Designing an antibody Fv against a DUF1492 domain-containing protein

The target is a DUF1492 domain-containing protein: MTKEELKEYTVLKDEVVQLEEQIVFWEERKTSIKSQIISDMPRAEGESKELIDILVRIEDTIKNLNKKTNKLIKKISEIEDTIESLGATERVLMRYRYIDNLKMFQIAQKMNYSERQANNIHSKALKKIA

The starting Fv, with heavy (HC) and light (LC) chains each numbered sequentially: VH: QVQLVQSGAEVKKPGSSVKVSCKASKYFFDMYDIHWVRQAPGQGLEWIGVIDPERDRRAYNQKFKGRATITADKSTSTAYMELSSLRSEDTAVYYCARGLFPDFILLWGLDVWGQGTLVTVSS VL: QIQLTQSPSSLSASVGDRVTITCSASSSDEQGYWYQQKPGKAPKAWIYKADFKKSGVPSRFSGSGSGTDYTLTISSLQPEDFATYYCQQSSLNSSTFGGGTKVEIK

A model of the two together, with the target as the first chain:
Amino acid sequence: MTKEELKEYTVLKDEVVQLEEQIVFWEERKTSIKSQIISDMPRAEGESKELIDILVRIEDTIKNLNKKTNKLIKKISEIEDTIESLGATERVLMRYRYIDNLKMFQIAQKMNYSERQANNIHSKALKKIA
Amino acid sequence: QVQLVQSGAEVKKPGSSVKVSCKASKYFFDMYDIHWVRQAPGQGLEWIGVIDPERDRRAYNQKFKGRATITADKSTSTAYMELSSLRSEDTAVYYCARGLFPDFILLWGLDVWGQGTLVTVSS
Amino acid sequence: QIQLTQSPSSLSASVGDRVTITCSASSSDEQGYWYQQKPGKAPKAWIYKADFKKSGVPSRFSGSGSGTDYTLTISSLQPEDFATYYCQQSSLNSSTFGGGTKVEIK
């Protein structure tokens, strides 16, 4: 598995987070419209249509989210299978780098290594899985 | 390994409070949700609430609102759940569990579970 | 708020039997998760999102479902499968577990 294939997880994760933000936005708008409908005696036809449009938008976004999260689960399993053959220290570093998306200086701090030591471990791990 | 290690068993009297700790290791604590789930003897799993340490976002099961307080200390990678005004029906094993993925906004499946903390409430 | 109805609440079956557990949600907006719990132990993540097995889960376990209805199937029950199984679903501000299904071997 190449370094670029490992980074595909991060791209996919960012797409999932964007879809989640859309769901949060539309759910909040749905709640606001429902409160207005309850409090007003004559309902505007535009509010009922807007609510229906929001419900459709949420459903479509959830379908896309499910598709993307299925791919994400598959990618993380591939990463875990790939690094399983590495030594314990290398596995911890690779999870920090490619699953938790830490920068090398952060990983060095967490593992109590110099940046140079962490970079050496990282390079060695990449060569073993290439 | 990713680990969640909880504080030891406690015996409490009705009306008192309990605070259970959950120490995380070998992953980036700030980016993952920590959930609290309890299980009374012979009963099923009951979700208490969640904290997102990075966004400082919390949500609680309505049943526990006002009695449960979930907090996190990023410097020690430790989550806490405090339950006040204890009753005998609060006797249960209390679990912490980590969310499946980092950085998620929505509540998702639980991947790693702590060993559980038995809290016994008796006179 | 999500309501999950899990059935049956318990079952007894023989080794080799096919076992099916169902979970029905009040809302189709969420994805289901399955957990296995043995007596005296913490739950273990078992199946993600109805159809993905956690690493180490035997091939005899399968999940399926969409919308509001999810199933967990054990194609040929083994002695080590004696456990309680829980489904879970989440929404924006809450999470809910099913009531559990205790699987006993006759």

All structures and binding outcomes here come from computation rather than measurement.

1. LC D51→Y, in CDR-L2, is predicted to be deleterious relative to the starting Fv, which serves as the first reference. The aspartate has no consistent contact with the target, and the tyrosine variant cannot be placed reliably, so the contacts do not explain the result. The reference keeps LC D51.

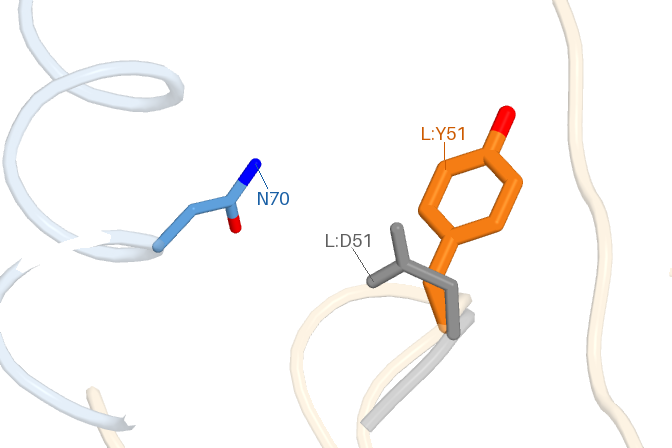
LC D51→Y overlaid on the reference pose near target N70, with the old side chain in gray, the new one in orange and the target in blue. Throughout, dashed lines are the polar contacts of just the one model drawn; some don't hold up in repeat predictions, and the text doesn't count them.

2. LC F52→N, at the next CDR-L2 position, is computed to be strongly unfavorable. The phenylalanine rests against target N70 and I73, about one helical turn apart, whereas asparagine leaves the binding geometry uncertain. A small polar amide is probably a poor cover for the nonpolar side chain of target I73. The mutation is dropped.

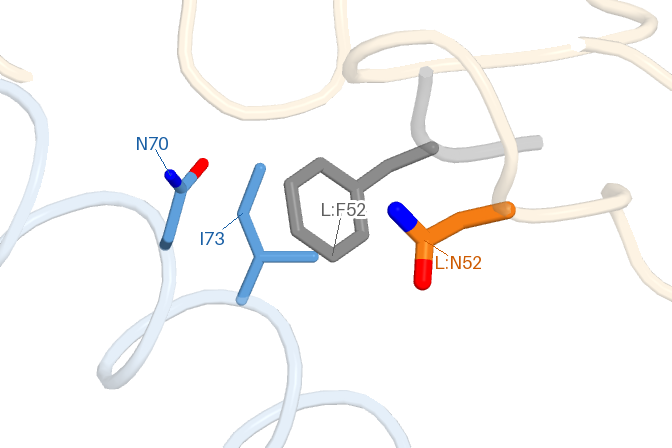
LC F52→N, shown with target N70 and I73.

3. In CDR-H3, HC D103→S is predicted to be beneficial. The aspartate forms a salt bridge with target K13, while the serine instead hydrogen-bonds to target E20. Elsewhere, HC I105 gains contact with target I23 and LC L92 with target E27, and HC F104 loses its packing against target V16, V17 and L72. A neutral hydroxyl may suit the neighborhood of the acidic E20 better than another carboxylate, even at the cost of a salt bridge. This design becomes the reference.

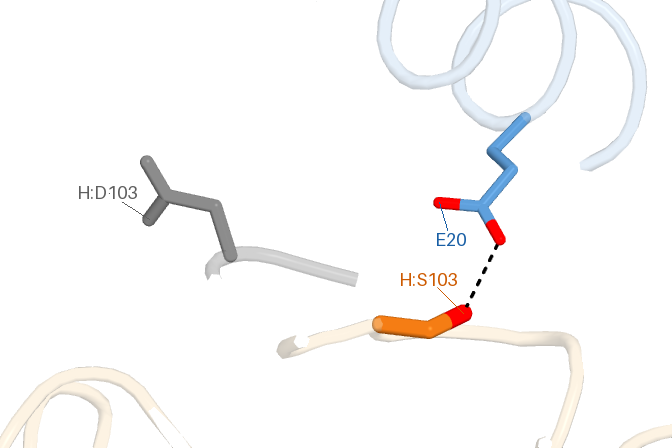
HC D103→S beside target E20, with the earlier binder overlaid on the new pose.

4. Together, HC M31→R in CDR-H1 and HC I105→L in CDR-H3 are computed to be favorable. The methionine has no stable partner, but the arginine hydrogen-bonds to the backbone of target D100. At HC 105, isoleucine lies against target E20, I23 and V24; leucine keeps the V24 contact and makes a backbone hydrogen bond to E20. Either hydrogen bond could help hold its loop in place, but the contributions of the two mutations cannot be separated. Both pass into the new reference.

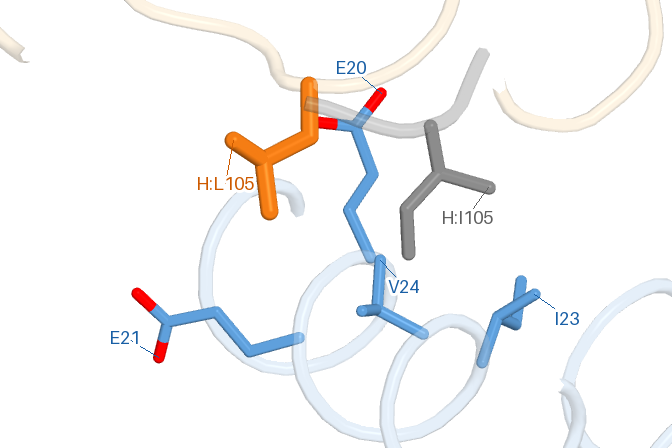
HC I105→L among target E20, E21, I23 and V24.

5. The CDR-L2 mutation LC K49→A is predicted to be deleterious. The lysine hydrogen-bonds to target N66 and T69 and lies along T69, N70 and I73. Alanine only grazes target N70 and I73. HC F101 picks up target T69, while HC L105 loses target V24. Lysine seems well matched to this mixed surface, since its amino group can serve the polar residues while its long carbon chain provides packing. LC K49 stays.

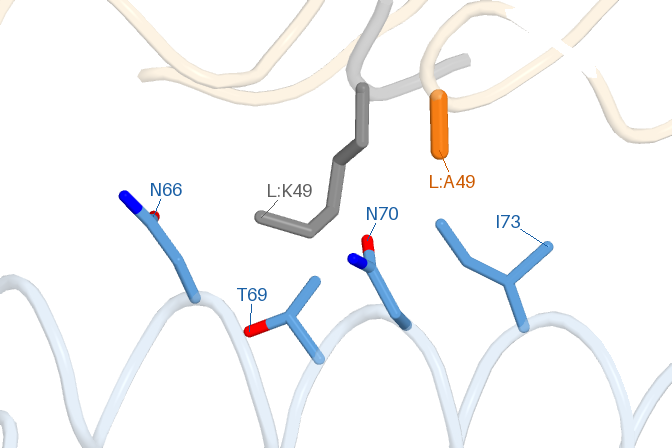
LC K49→A with target N66, T69, N70 and I73.

6. HC F104→S, in CDR-H3, is computed to be favorable. In the current reference the phenylalanine contacts target V16, V17 and E20, whereas the serine only brushes K13 and E20. Elsewhere, HC F101 gains packing against target T69 and I76, and framework residue HC V2 meets target R95, although HC L105 loses target V24. Removing the ring may let the rest of the loop settle more closely, which would make a bulky residue costly despite its own contacts. The serine design is now the reference.

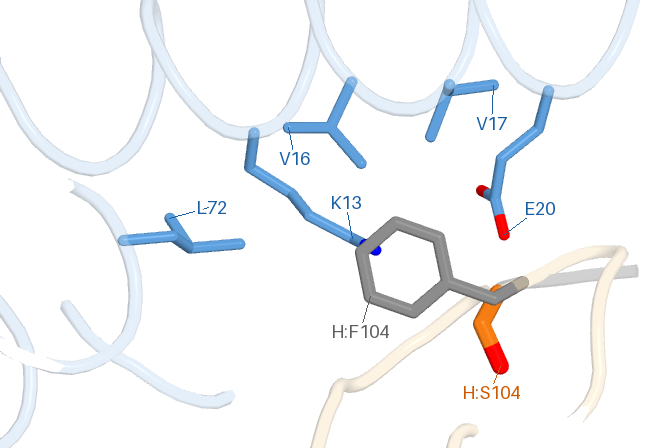
HC F104→S near target K13, V16, V17, E20 and L72.

7. At the same position, HC S104→H is predicted to be deleterious. Like serine, histidine makes only glancing contact, here with target V17 and E20. LC Q31 gains a hydrogen bond to target N66, but the backbone hydrogen bond from HC P102 to target K13 disappears, as do the contacts of HC V2 with target R95 and HC F28 with target Y96. With serine ahead of both phenylalanine and histidine, the position appears to prefer a small side chain. HC S104 is retained.

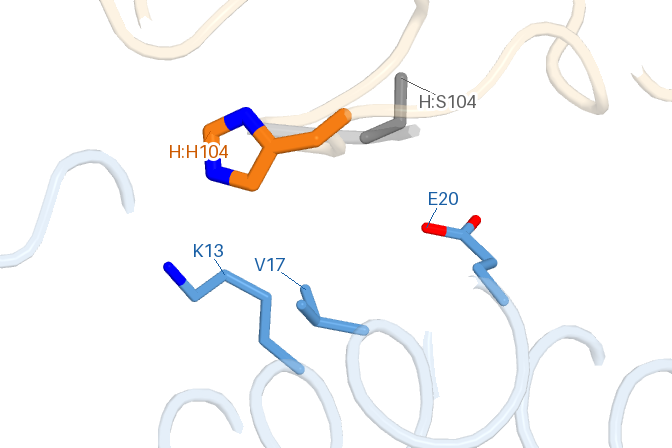
HC S104→H alongside target K13, V17 and E20.

8. A design combining HC R31→N in CDR-H1 with LC E30→N in CDR-L1 is computed to be unfavorable. Asparagine at HC 31 preserves the hydrogen bond to the backbone of target D100. At LC 30, glutamate contacts target I62 and hydrogen-bonds to N66, while the shorter asparagine hardly reaches N66. HC V2 also loses target R95. Reduced reach in CDR-L1 is a plausible cause, but the loss of arginine's charge near target D100 could matter too, and neither mutation is tested alone. Both are discarded.

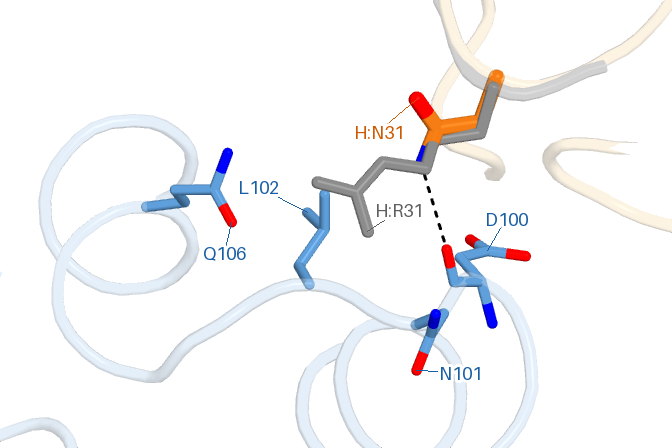
HC R31→N with target D100, N101, L102 and Q106.

9. LC F52→Y is predicted to be neutral. In this reference the phenylalanine sits against target I73 and K74. Tyrosine keeps those contacts and extends to target S77, where it adds packing and a hydrogen bond; HC K26 also gains contact with target V92. The extra bond may do little more than replace bonds that the two hydroxyls would otherwise make with water. The reference is unchanged.

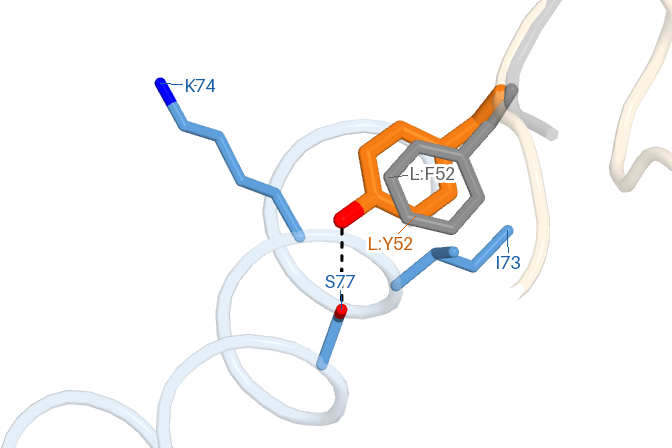
LC F52→Y beside target I73, K74 and S77.

10. In CDR-H1, HC Y32→E is computed to be highly unfavorable. The tyrosine leans on target D100 and hydrogen-bonds to it. Glutamate forms a salt bridge with target K13 but also brings its negative charge close to D100. Packing is lost between HC V2 and target R95, HC F101 and target I76, and HC L106 and target I23. Charge repulsion and removal of the ring probably outweigh the salt bridge, so a new charge needs checking against all its neighbors. HC Y32 remains.

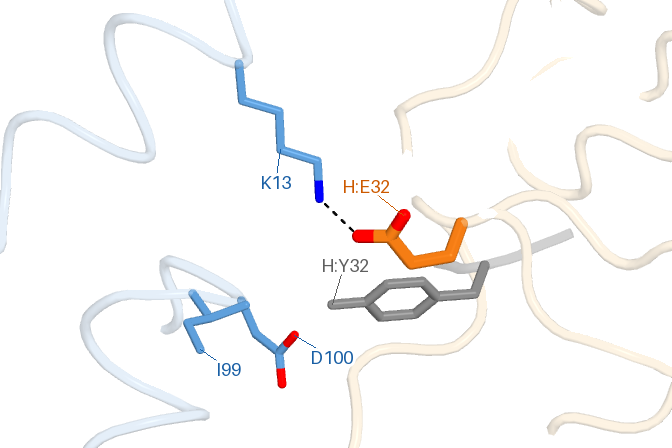
HC Y32→E, shown with target K13, I99 and D100.

11. For LC D29→N in CDR-L1, the predicted effect is neutral. The aspartate only skims target I62, and the asparagine has no persistent contact. Elsewhere, HC K26 gains contact with target V92. Because this mutation removes a charge while nearly preserving shape, it suggests that the charge matters little at this edge of the interface. It is not carried forward.

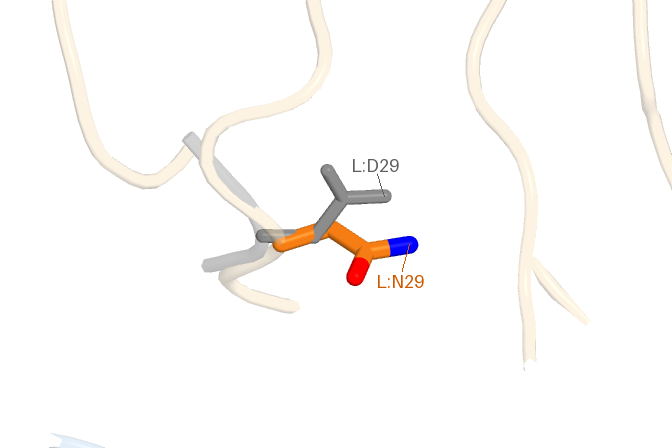
LC D29→N, with no target residue near enough to be drawn.

12. HC F28→Q, in CDR-H1, leaves predicted binding about the same. The phenylalanine nestles among target Y96, D100, L102 and K110, with a backbone hydrogen bond to D100. Glutamine retains that bond and the packing against D100 and L102, and it hydrogen-bonds to K110. HC P102 gains target Y9, while HC V2 loses target R95. A polar interaction appears to compensate for some lost aromatic packing, and the backbone bond is available to either residue. The reference keeps HC F28.

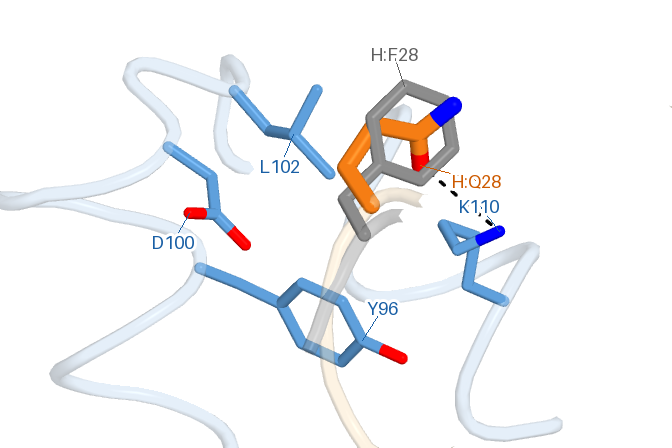
HC F28→Q among target Y96, D100, L102 and K110.

13. HC Y32→F is predicted to be neutral. Removing the hydroxyl eliminates the hydrogen bond to target D100, and the remaining ring makes only light contact with target I99 and D100. That bond therefore seems dispensable. Read alongside design 10, this points to glutamate's charge or its lack of a ring as the likelier source of that penalty. Tyrosine stays in the reference.

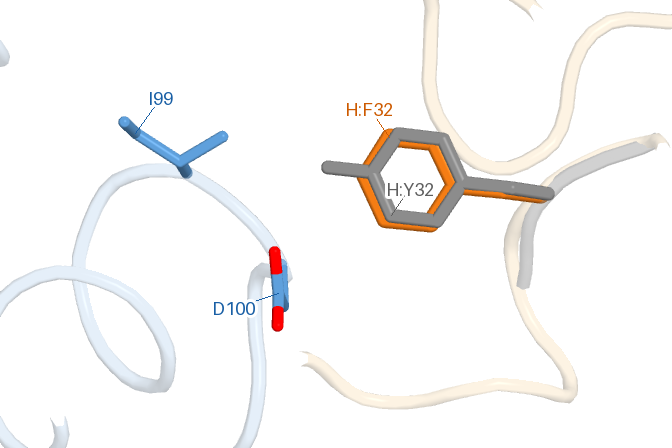
HC Y32→F next to target I99 and D100.

14. The CDR-H3 pair HC L100→F and HC L106→V is computed to be unfavorable. At HC 100, phenylalanine keeps leucine's contact with target I73 and adds I76. At HC 106, valine still touches target E20 but lacks leucine's backbone hydrogen bond to it and the packing against target I23. LC Q31 gains a hydrogen bond to target N66, and HC V2 loses target R95. The shorter, beta-branched valine may fit poorly, or the larger ring may displace the loop; this design cannot distinguish them. Both leucines are kept.

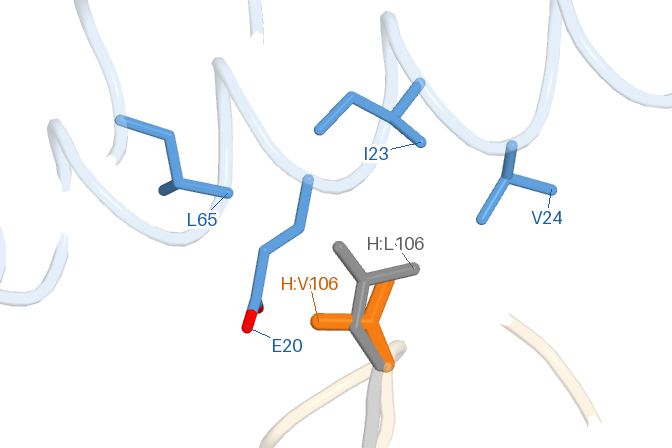
HC L106→V with target E20, I23, V24 and L65.

15. Also in CDR-H3, HC F101→I is predicted to be neutral. Phenylalanine covers target T69, L72, I73 and I76, and isoleucine reaches all but I76. Hydrogen bonds appear from HC S104 to target E20 and from LC S55 to target D81, and HC K26 meets target V92. Meanwhile, HC L106 loses its backbone bond to target E20 and its contact with I23, and HC W108 loses packing against E20. These shifts may cancel out, with either hydrophobic residue serving the patch. The reference retains HC F101.

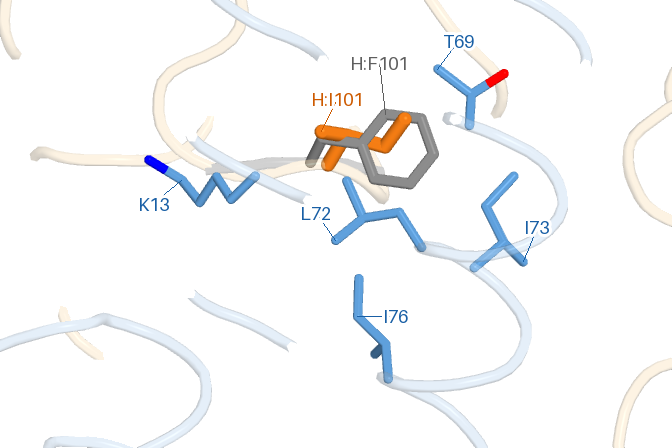
HC F101→I near target K13, T69, L72, I73 and I76.

16. With LC F52→I, computed binding is essentially unchanged. Phenylalanine contacts target I73 and K74, while isoleucine contacts N70 and I73. Since phenylalanine, tyrosine and isoleucine perform alike, and asparagine fares far worse in the starting Fv, the position seems to need nonpolar bulk against target I73, whether aromatic or aliphatic. The mutation is not adopted.

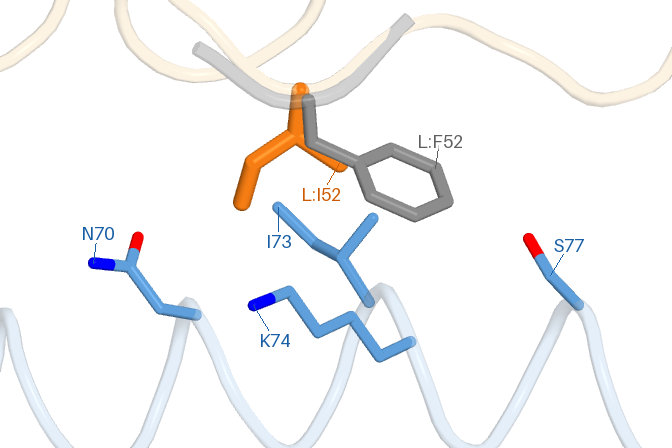
LC F52→I alongside target N70, I73, K74 and S77.

The best design overall is design 6, which carries HC M31→R, D103→S, F104→S and I105→L. It is computed to be far more favorable than the starting Fv, and its interface is predicted with confidence.

Its sequence is: VH: QVQLVQSGAEVKKPGSSVKVSCKASKYFFDRYDIHWVRQAPGQGLEWIGVIDPERDRRAYNQKFKGRATITADKSTSTAYMELSSLRSEDTAVYYCARGLFPSSLLLWGLDVWGQGTLVTVSS VL: QIQLTQSPSSLSASVGDRVTITCSASSSDEQGYWYQQKPGKAPKAWIYKADFKKSGVPSRFSGSGSGTDYTLTISSLQPEDFATYYCQQSSLNSSTFGGGTKVEIK

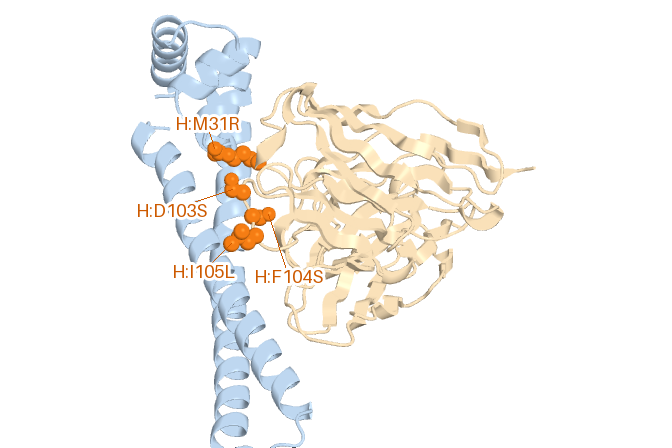
The whole final complex, with the target in pale blue, the binder in pale orange and the side chains that differ from the start as orange spheres.

Against this target, the predictions favor hydrophobic cover for the helical surface around I73, supplied by HC L100, HC F101, LC Y48 and LC F52. Isoleucine can stand in for the ring at HC 101 or LC 52. Beside this patch, they favor long side chains able to hydrogen-bond: LC K49 reaches target N66 and T69, and LC E30 reaches N66, although the evidence for the glutamate comes from a paired mutation.

Around target E20, the modelled interface rests on backbone hydrogen bonds from HC L105 and L106 and a hydrogen bond from HC W108, with small, uncharged serines preferred at HC 103 and 104. At target D100, CDR-H1 contributes the backbone of HC 28, where phenylalanine or glutamine serves, a hydrogen-bonding side chain at HC 31, and an uncharged aromatic ring at HC 32.

The predictions argue against acidic residues at HC 32 or 103, bulky rings at HC 104, asparagine at LC 52 and truncation of LC K49. They also disfavor the combination of HC L100→F and L106→V and, for reasons the contacts leave open, LC D51→Y.